# Tuning an antibody against a HEAT repeat protein

An aspartate at the end of a helix, just where the chain turns into a short loop, is the landmark of this binding site. It belongs to the target, a HEAT repeat domain-containing protein from Azospirillum argentinense. The binder is an antibody Fv, made of heavy chain (HC) and light chain (LC) variable domains.

Target sequence: METLIRLLQTDLSAEDAAEVPAVIKDVSQDNERTAAAAVRLRGMLSKLGKPAHDVAIKVISDIASATAKKFLGL

Starting design: VH: EVQLQQSGAELVRPGASVKLSCTASGFTFTKHFMHWVKQRPEQGLEWIGRINPVNGDTEYDPSFQGKATITADTSSNTAYLELSSLTSEDTAVYYCTRESEDTRRAMDYWGQGTSVTVSS VL: DIQMTQSPASLSASVGETVTITCRASGNLYGSVAWYQQKQGKSPQLLVYNTDNLEDGVPSRFSGSGSGTQYSLKINSLQPEDFGSYYCQHTDFGAIVTFGGGTKLEVK

The two are predicted to dock like this:
Amino acid sequence: METLIRLLQTDLSAEDAAEVPAVIKDVSQDNERTAAAAVRLRGMLSKLGKPAHDVAIKVISDIASATAKKFLGL
Amino acid sequence: EVQLQQSGAELVRPGASVKLSCTASGFTFTKHFMHWVKQRPEQGLEWIGRINPVNGDTEYDPSFQGKATITADTSSNTAYLELSSLTSEDTAVYYCTRESEDTRRAMDYWGQGTSVTVSS
Amino acid sequence: DIQMTQSPASLSASVGETVTITCRASGNLYGSVAWYQQKQGKSPQLLVYNTDNLEDGVPSRFSGSGSGTQYSLKINSLQPEDFGSYYCQHTDFGAIVTFGGGTKLEVK
């Protein structure tokens, strides 16, 4: 989880980087914010180069809720 | 115009502490990580650490753990570096610098530097 | 931890020459490299970010390249204003930042 947070923050502004922990928490849970968090996570993932993207997808597959996986196409 | 204005030179005794400031203008402070970099006389650049001014999250080079404390105040657009238990090895110029958005941690604007001299 | 070895430590060259400065990592890098110029008595200035992108206002005679463990800054046709010190910078997965040891470029 910490590695994923650091990876996603690499190319984000300080404002967007501050949101990453909450986005990951909501993606790992199945709550009313999970779908929106998954959509936001897709946007963050699109900024990564392929090696980082592949690492991120592997970690997300391990922690994401079923609802989040559906919105991420996993 | 982007500016990082650093506090003035410090002459301090061994064992004391000092707190340096870096006031930002000309950009949205909360969009940028702030970094501190040390340069001893006639030496290279040493990264001290960085802060996310939005949430206060910090990262330090292991060699500065316990020596340096970085803080930020978004109401005054100011970052701070506190150095504790000063020794002659802390005599250096200290730069604050802004991390660019979307440039993979590149530092696109630098303050003018603050000279710290530790003398007995 | 990945160490960055910058070479040469110093270099003498004449105006009009082409020079290359290198940074070598002790292992494969995920992240990217930035290059900085520091003239005597001045703050560092960003030249190149993300390995090969020129910062706005930097002359096209500067170019960056590299991948994996080796990165280079090339200066074609040196000008009088190019003499000074140069530093590479690396970061890995948003981890700590590391600068190379620096290269002092002096007029021959």
């Amino acid at each position: 989880m910490e590695t994923l947070i650091r990876l996603l923050q690499t190319d984000l502004s300080a404002e967007d980087a501050a949101e990453v922990p909450a986005v990951i928490k909501d993606v790992s849970q199945d709550n009313e914010r999970t779908a929106a968090a998954a959509v936001r996570l897709r946007g963050m993932l699109s900024k990564l180069g392929k090696p980082a993207h592949d690492v991120a997808i592997k970690v997300i597959s391990d922690i994401a809720s079923a609802t989040a996986k559906k919105f991420l196409g996993l | 115009e982007v500016q990082l204005q650093q506090s003035g030179a410090e002459l301090v005794r061994p064992g004391a502490s000092v707190k340096l400031s870096c006031t930002a203008s000309g950009f949205t402070f909360t969009k940028h990580f702030m970094h501190w970099v040390k340069q001893r006389p006639e030496q290279g650049l040493e990264w001290i650490g960085r802060i996310n001014p939005v949430n206060g999250d910090t990262e330090y080079d292991p060699s500065f753990q316990g020596k340096a404390t970085i803080t930020a105040d978004t109401s005054s657009n100011t970052a701070y570096l506190e150095l504790s238990s000063l020794t002659s090895e802390d005599t250096a110029v200290y730069y604050c610098t802004r991390e660019s958005e979307d440039t993979r941690r590149a530092m696109d604007y630098w303050g003018q530097g603050t000279s710290v001299t530790v003398s007995s | 931890d990945i160490q960055m070895t910058q070479s040469p430590a110093s270099l003498s060259a004449s105006v009009g020459e082409t020079v290359t400065i290198t940074c070598r990592a002790s292992g494969n890098l995920y992240g990217s490299v930035a290059w900085y110029q520091q003239k005597q008595g001045k703050s560092p200035q960003l030249l190149v970010y993300n390995t090969d992108n020129l910062e706005d206002g930097v002359p096209s005679r500067f170019s960056g390249s590299g991948s994996g463990t080796q990165y280079s800054l090339k200066i074609n046709s040196l000008q009088p204003e190019d003499f000074g010190s140069y530093y590479c910078q690396h970061t890995d997965f948003g981890a700590i930042v590391t600068f190379g040891g620096g290269t002092k470029l002096e007029v021959k």

All structures here are computed, so read every binding effect as a prediction rather than a measurement. Numbering runs sequentially along each chain. Binder residues carry HC or LC, and the others belong to the target.

The aspartate is D11, which initially forms a salt bridge with HC R104. HC CDR1 and CDR2 cover the following helix from A14 to A18, and HC E59 pairs with R6. LC Y30 rests on P51, and LC F93 on L7 and A52. Each round tests a mutation against the best design so far, called the working design.

## Round 1: LC G94A

Q: Does LC G94A bring about stronger binding than that of the starting design?

A: Yes, stronger binding is predicted. The glycine in LC CDR3 only grazes T10, and the alanine only grazes R6, so contacts do not explain the gain. Alanine may help by limiting the loop's flexibility. The mutation joins the working design.

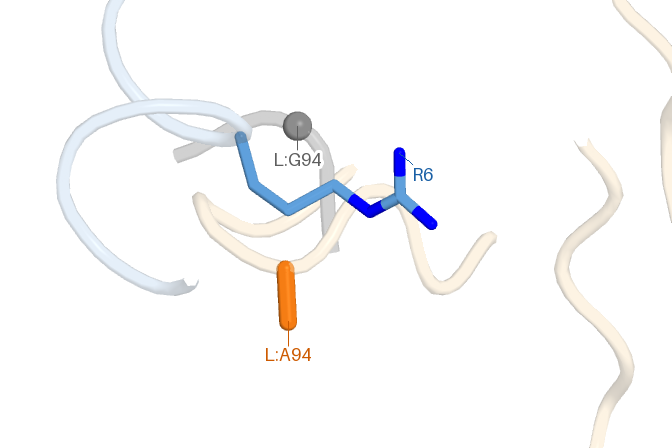
LC G94A near target R6, with the old binder laid onto the new pose, the old side chain gray, the new one orange and the target blue. Each close-up shows one of several predicted models, with close polar atoms joined by dashes; the discussion ignores those that don't recur across predictions.

## Round 2: HC T30H

Q: What does HC T30H do to the strength of the complex?

A: It weakens the modeled complex. This HC CDR1 threonine packs against E15 and hydrogen-bonds to it, including backbone to backbone. Histidine keeps the packing and a hydrogen bond but loses the backbone pairing. HC V54 also slips off A14 and E15, although LC F93 picks up V55. The bulkier ring probably changes how the HC sits on the helix. Threonine stays.

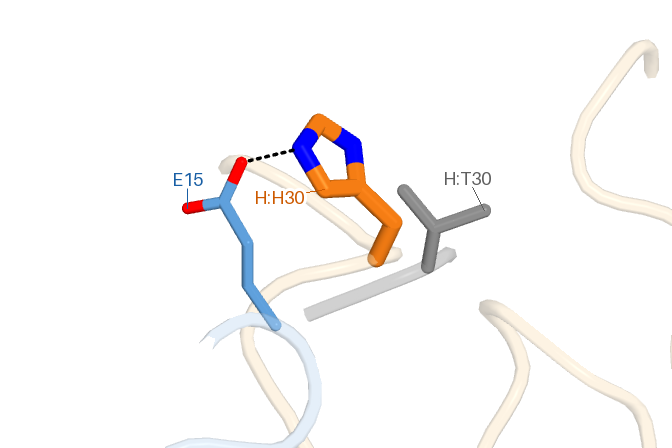
HC T30H beside target E15.

## Round 3: LC Y30F

Q: How would LC Y30F change the interaction with the target?

A: It is expected to weaken it. Either ring at this LC CDR1 position lies against P51, so the contacts offer no explanation. Only the hydroxyl is removed, which suggests that a polar tip is useful here. Tyrosine is retained.

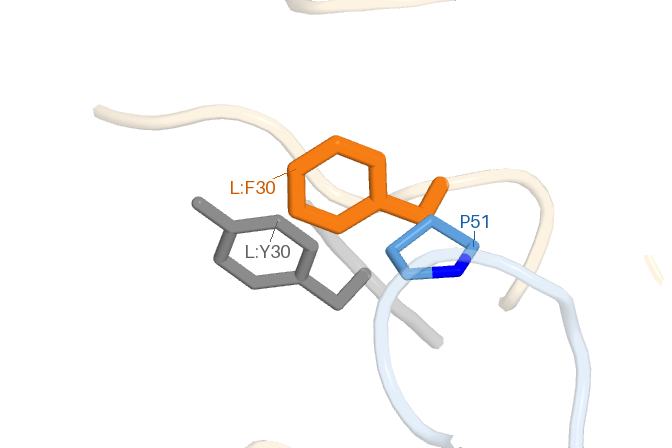
LC Y30F beside target P51.

## Round 4: HC F33W

Q: How does the HC F33W variant bind compared with the working design?

A: It is predicted to bind far more weakly. Phenylalanine in HC CDR1 covers the small side chains of A14 and A17. Tryptophan keeps those contacts, reaches S13 and hydrogen-bonds to the L12 backbone. However, HC T30 loses its packing and a hydrogen bond with E15, and HC V54 leaves A14. The larger ring seems to fit at its neighbors' expense, and it is not kept.

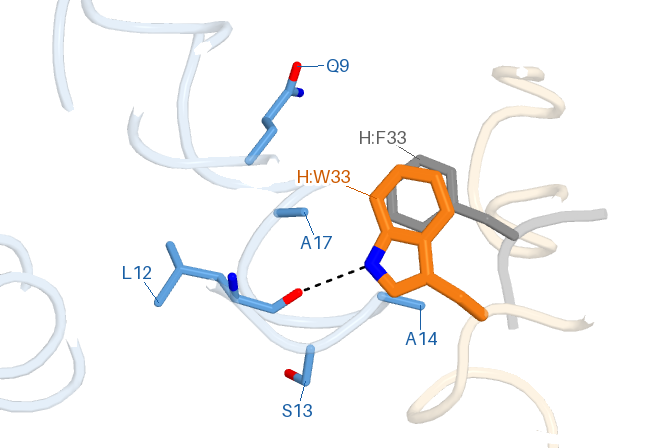
HC F33W with target Q9, L12, S13, A14 and A17.

## Round 5: HC F33L

Q: Would HC F33L disrupt binding to the target?

A: Yes, predicted binding falls sharply. With leucine replacing the ring over A14 and A17, the binder has no reliable modeled placement, so its new contacts are unknown. Hydrophobic character alone appears insufficient here. The working design is unchanged.

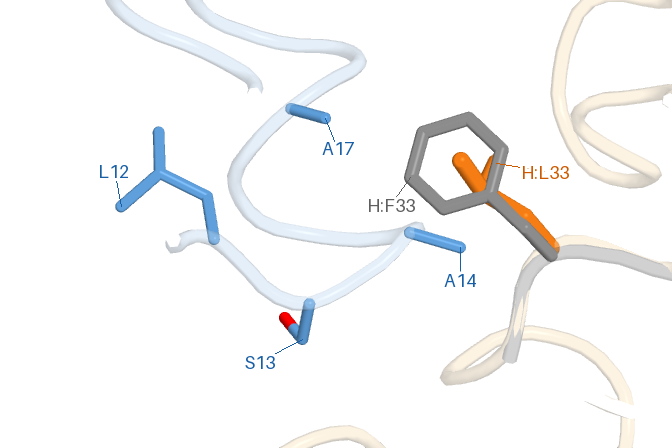
HC F33L laid onto the earlier design's pose, with target L12, S13, A14 and A17.

## Round 6: HC F33V

Q: Does HC F33V make this binder stickier to the target?

A: No, it is computed to be much less sticky. Valine, shorter still, also leaves the pose uncertain. Taken together, the substitutions suggest that the surface at A14 and A17 suits a flat ring of just phenylalanine's size. HC F33 remains.

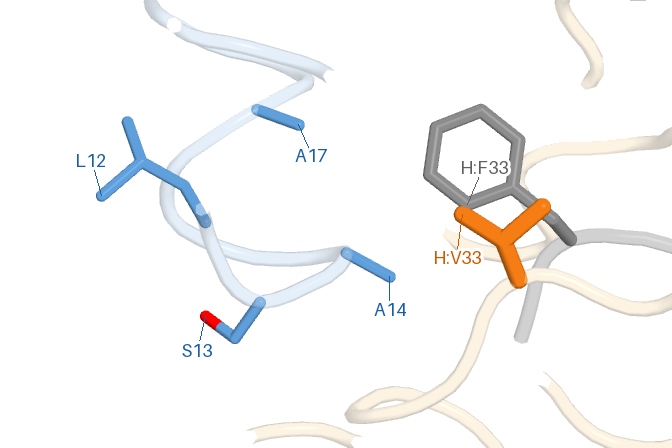
HC F33V with target L12, S13, A14 and A17.

## Round 7: HC R104A

Q: Does HC R104A give stronger binding than the working design has?

A: No, predicted binding weakens. In the working design, this HC CDR3 arginine lies against D11, though without the salt bridge seen at the start. Alanine merely brushes T10 and D11. Losing both reach and positive charge beside an acidic residue is a plausible cause. Arginine stays.

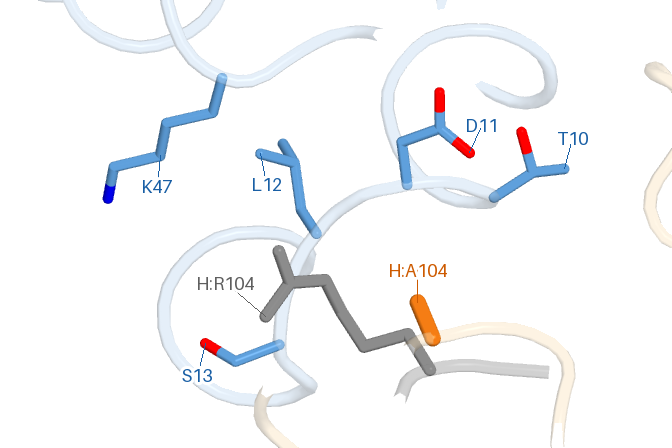
HC R104A with target T10, D11, L12, S13 and K47.

## Round 8: HC D57L

Q: What does HC D57L do to the strength of the complex?

A: It greatly reduces the predicted strength. The aspartate in HC CDR2 forms a salt bridge with R6 in the working design. Leucine has a similar branched shape but no charge, and the variant settles into no dependable pose. A negative charge near R6 probably matters, and the aspartate is kept.

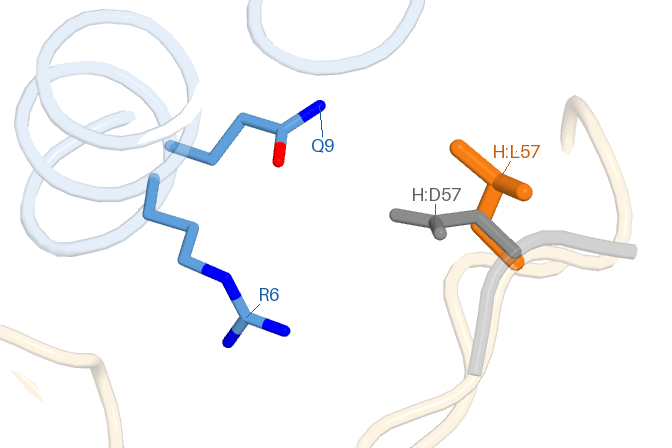
HC D57L with target R6 and Q9.

## Round 9: HC E99R

Q: How would HC E99R change the interaction with the target?

A: It is predicted to strengthen it. The HC CDR3 glutamate makes no lasting contact, whereas arginine hydrogen-bonds to the backbone of Q9, T10 and L12. Carbonyl groups left exposed at the end of a helix likely welcome a long, positively charged donor.

Nearby, HC E101 gains a backbone-to-backbone hydrogen bond with S13, and HC T103 settles against D11 and L48. The working design becomes LC G94A + HC E99R.

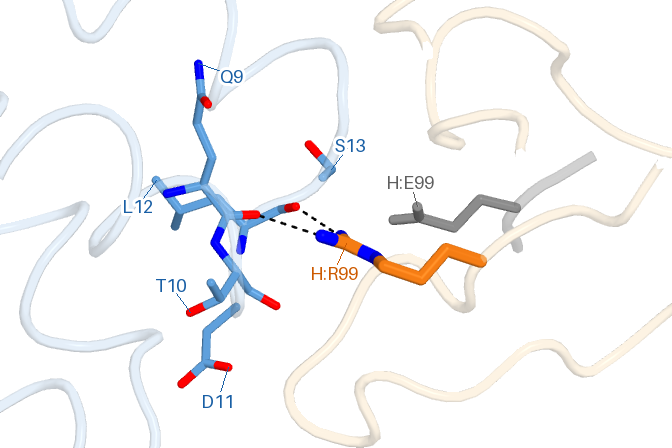
HC E99R with target Q9, T10, D11, L12 and S13.

## Round 10: HC R105F

Q: How does the HC R105F variant bind compared with the working design?

A: Its modeled binding is far weaker. This HC CDR3 arginine leans on T10 and forms a salt bridge with D11. Phenylalanine preserves the T10 contact but cannot pair with the carboxylate, which points to the charge as the important feature. The mutation is dropped.

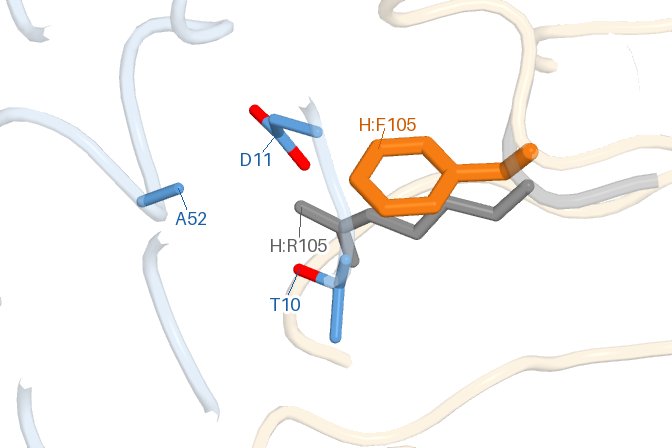
HC R105F with target T10, D11 and A52.

## Round 11: HC N52Y

Q: Would HC N52Y disrupt binding to the target?

A: Yes, severe disruption is predicted. The HC CDR2 asparagine sits against A14 and hydrogen-bonds to its backbone. With tyrosine, no trustworthy arrangement of the complex emerges. There is probably too little room for a large ring so close to the helix. Asparagine stays.

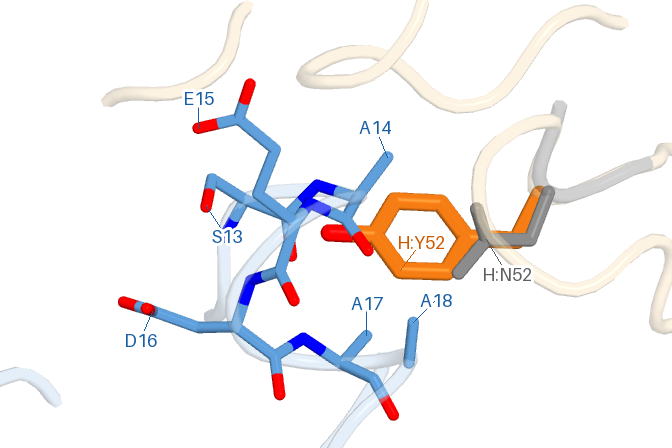
HC N52Y laid onto the earlier design's pose, with target S13 through A18.

## Round 12: HC E59W

Q: Does HC E59W make this binder stickier to the target?

A: No, it is predicted to be about equally sticky. The HC CDR2 glutamate's salt bridge with R6 gives way to tryptophan packing against the same residue. HC D57, whose own bridge to R6 is absent from the current working design, regains it, while HC R50 brings a like charge near R6. These gains and losses may cancel. Glutamate is retained.

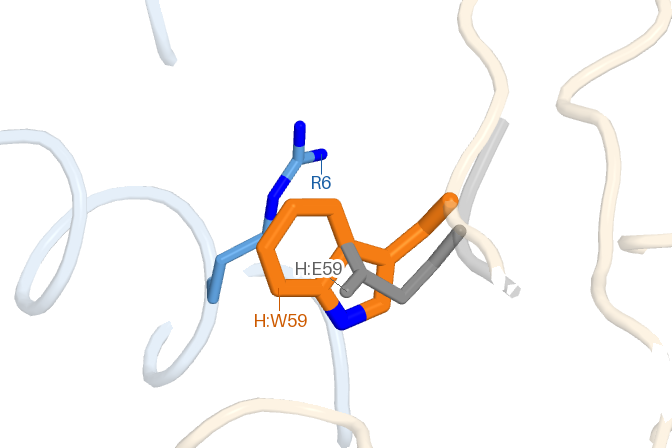
HC E59W beside target R6.

## Round 13: HC T103Y

Q: Does HC T103Y bring about stronger binding than that of the working design?

A: Yes, computed binding is stronger. Threonine in HC CDR3 touches D11 and L48. Tyrosine keeps both, extends to G49 and adds a backbone-to-backbone hydrogen bond with D11. Its ring probably spans the gap between the helix end and the L48 loop more fully, steadying the binder's backbone. The working design becomes LC G94A + HC E99R + HC T103Y.

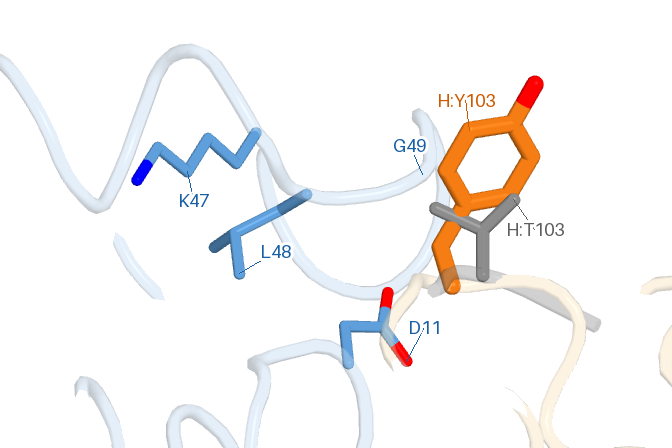
HC T103Y with target D11, K47, L48 and G49.

## Round 14: HC V54Y

Q: What does HC V54Y do to the strength of the complex?

A: It is expected to weaken it. Valine in HC CDR2 nestles among A14, E15 and A18. Tyrosine holds E15 and A18 but gives up A14, and HC T30 loses its backbone pairing with E15. Extra bulk again seems to disturb the fit along this helix. Valine stays.

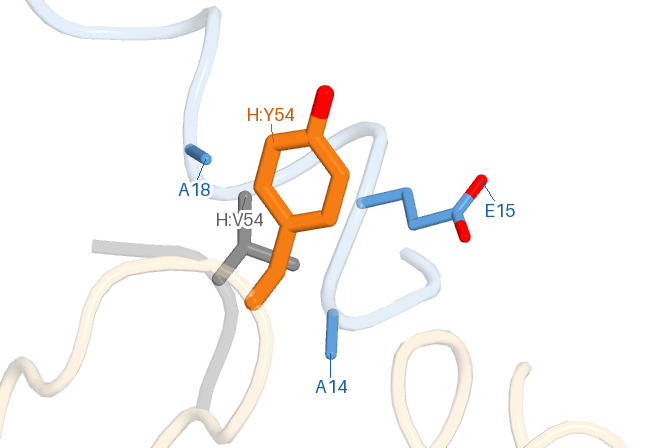
HC V54Y with target A14, E15 and A18.

## Round 15: HC Y103K

Q: How would HC Y103K change the interaction with the target?

A: It would weaken the predicted interaction. Tyrosine's backbone bond to D11 and its packing against D11, L48 and G49 disappear, and lysine finds no stable partner despite the nearby acid. Backbone hydrogen bonds from HC E101 to S13 and from LC F93 to L7 also go. This position appears to reward packing surface more than positive charge. Tyrosine is kept.

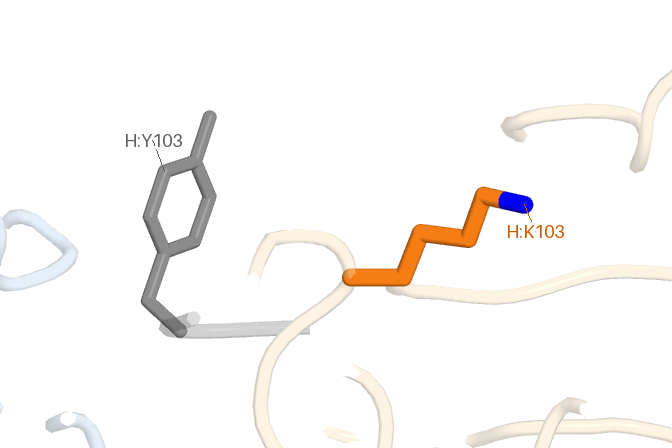
HC Y103K with the old binder laid onto the new pose and no target residue close enough to draw.

## The resulting design

The best design overall is LC G94A + HC E99R + HC T103Y. It is predicted to bind far better than the starting design, and its interface is modeled with confidence.

Final sequence: VH: EVQLQQSGAELVRPGASVKLSCTASGFTFTKHFMHWVKQRPEQGLEWIGRINPVNGDTEYDPSFQGKATITADTSSNTAYLELSSLTSEDTAVYYCTRRSEDYRRAMDYWGQGTSVTVSS VL: DIQMTQSPASLSASVGETVTITCRASGNLYGSVAWYQQKQGKSPQLLVYNTDNLEDGVPSRFSGSGSGTQYSLKINSLQPEDFGSYYCQHTDFAAIVTFGGGTKLEVK

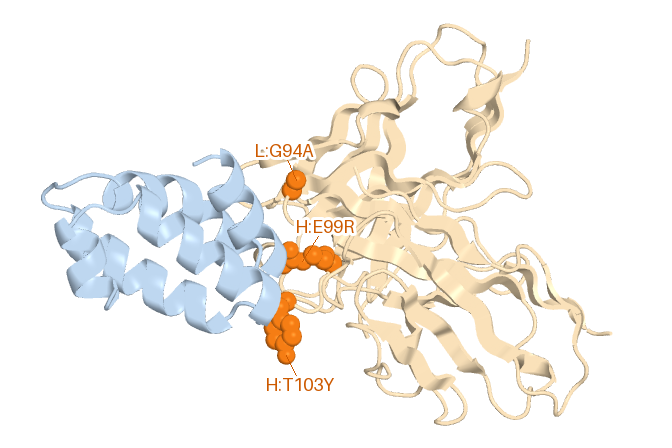
The whole final complex, with the target pale blue, the binder pale orange and the side chains of LC G94A + HC E99R + HC T103Y as orange spheres.

## What this target wants from a binder

Around D11, the predictions favor well-placed positive charge from HC CDR3. HC R99 donates hydrogen bonds to the backbone of Q9, T10 and L12, while HC R105 pairs with the D11 side chain. Arginine is also preferred to alanine at HC 104. At HC 103, tyrosine reaching across to L48 and G49 does better than threonine or lysine, and HC E101 adds backbone pairing with S13.

Along the alanine-rich helix from A14 to A18, the predictions favor a close match in size: threonine at HC 30, phenylalanine at HC 33, asparagine at HC 52 and valine at HC 54. Backbone hydrogen bonds from HC T30 and HC K31 accompany that fit.

Near R6, aspartate is favored over leucine at HC 57, although its salt bridge comes and goes between models, and HC 59 accepts either glutamate or tryptophan. LC Y30 and LC F93 provide aromatic cover for L7, P51 and A52, and alanine is preferred to glycine at LC 94.

The predictions argue against adding bulk along the A14 helix, swapping the HC F33 ring for a smaller aliphatic side chain, removing the LC Y30 hydroxyl, placing lysine at HC 103, or trading the charges at HC 57, HC 104 and HC 105 for nonpolar groups.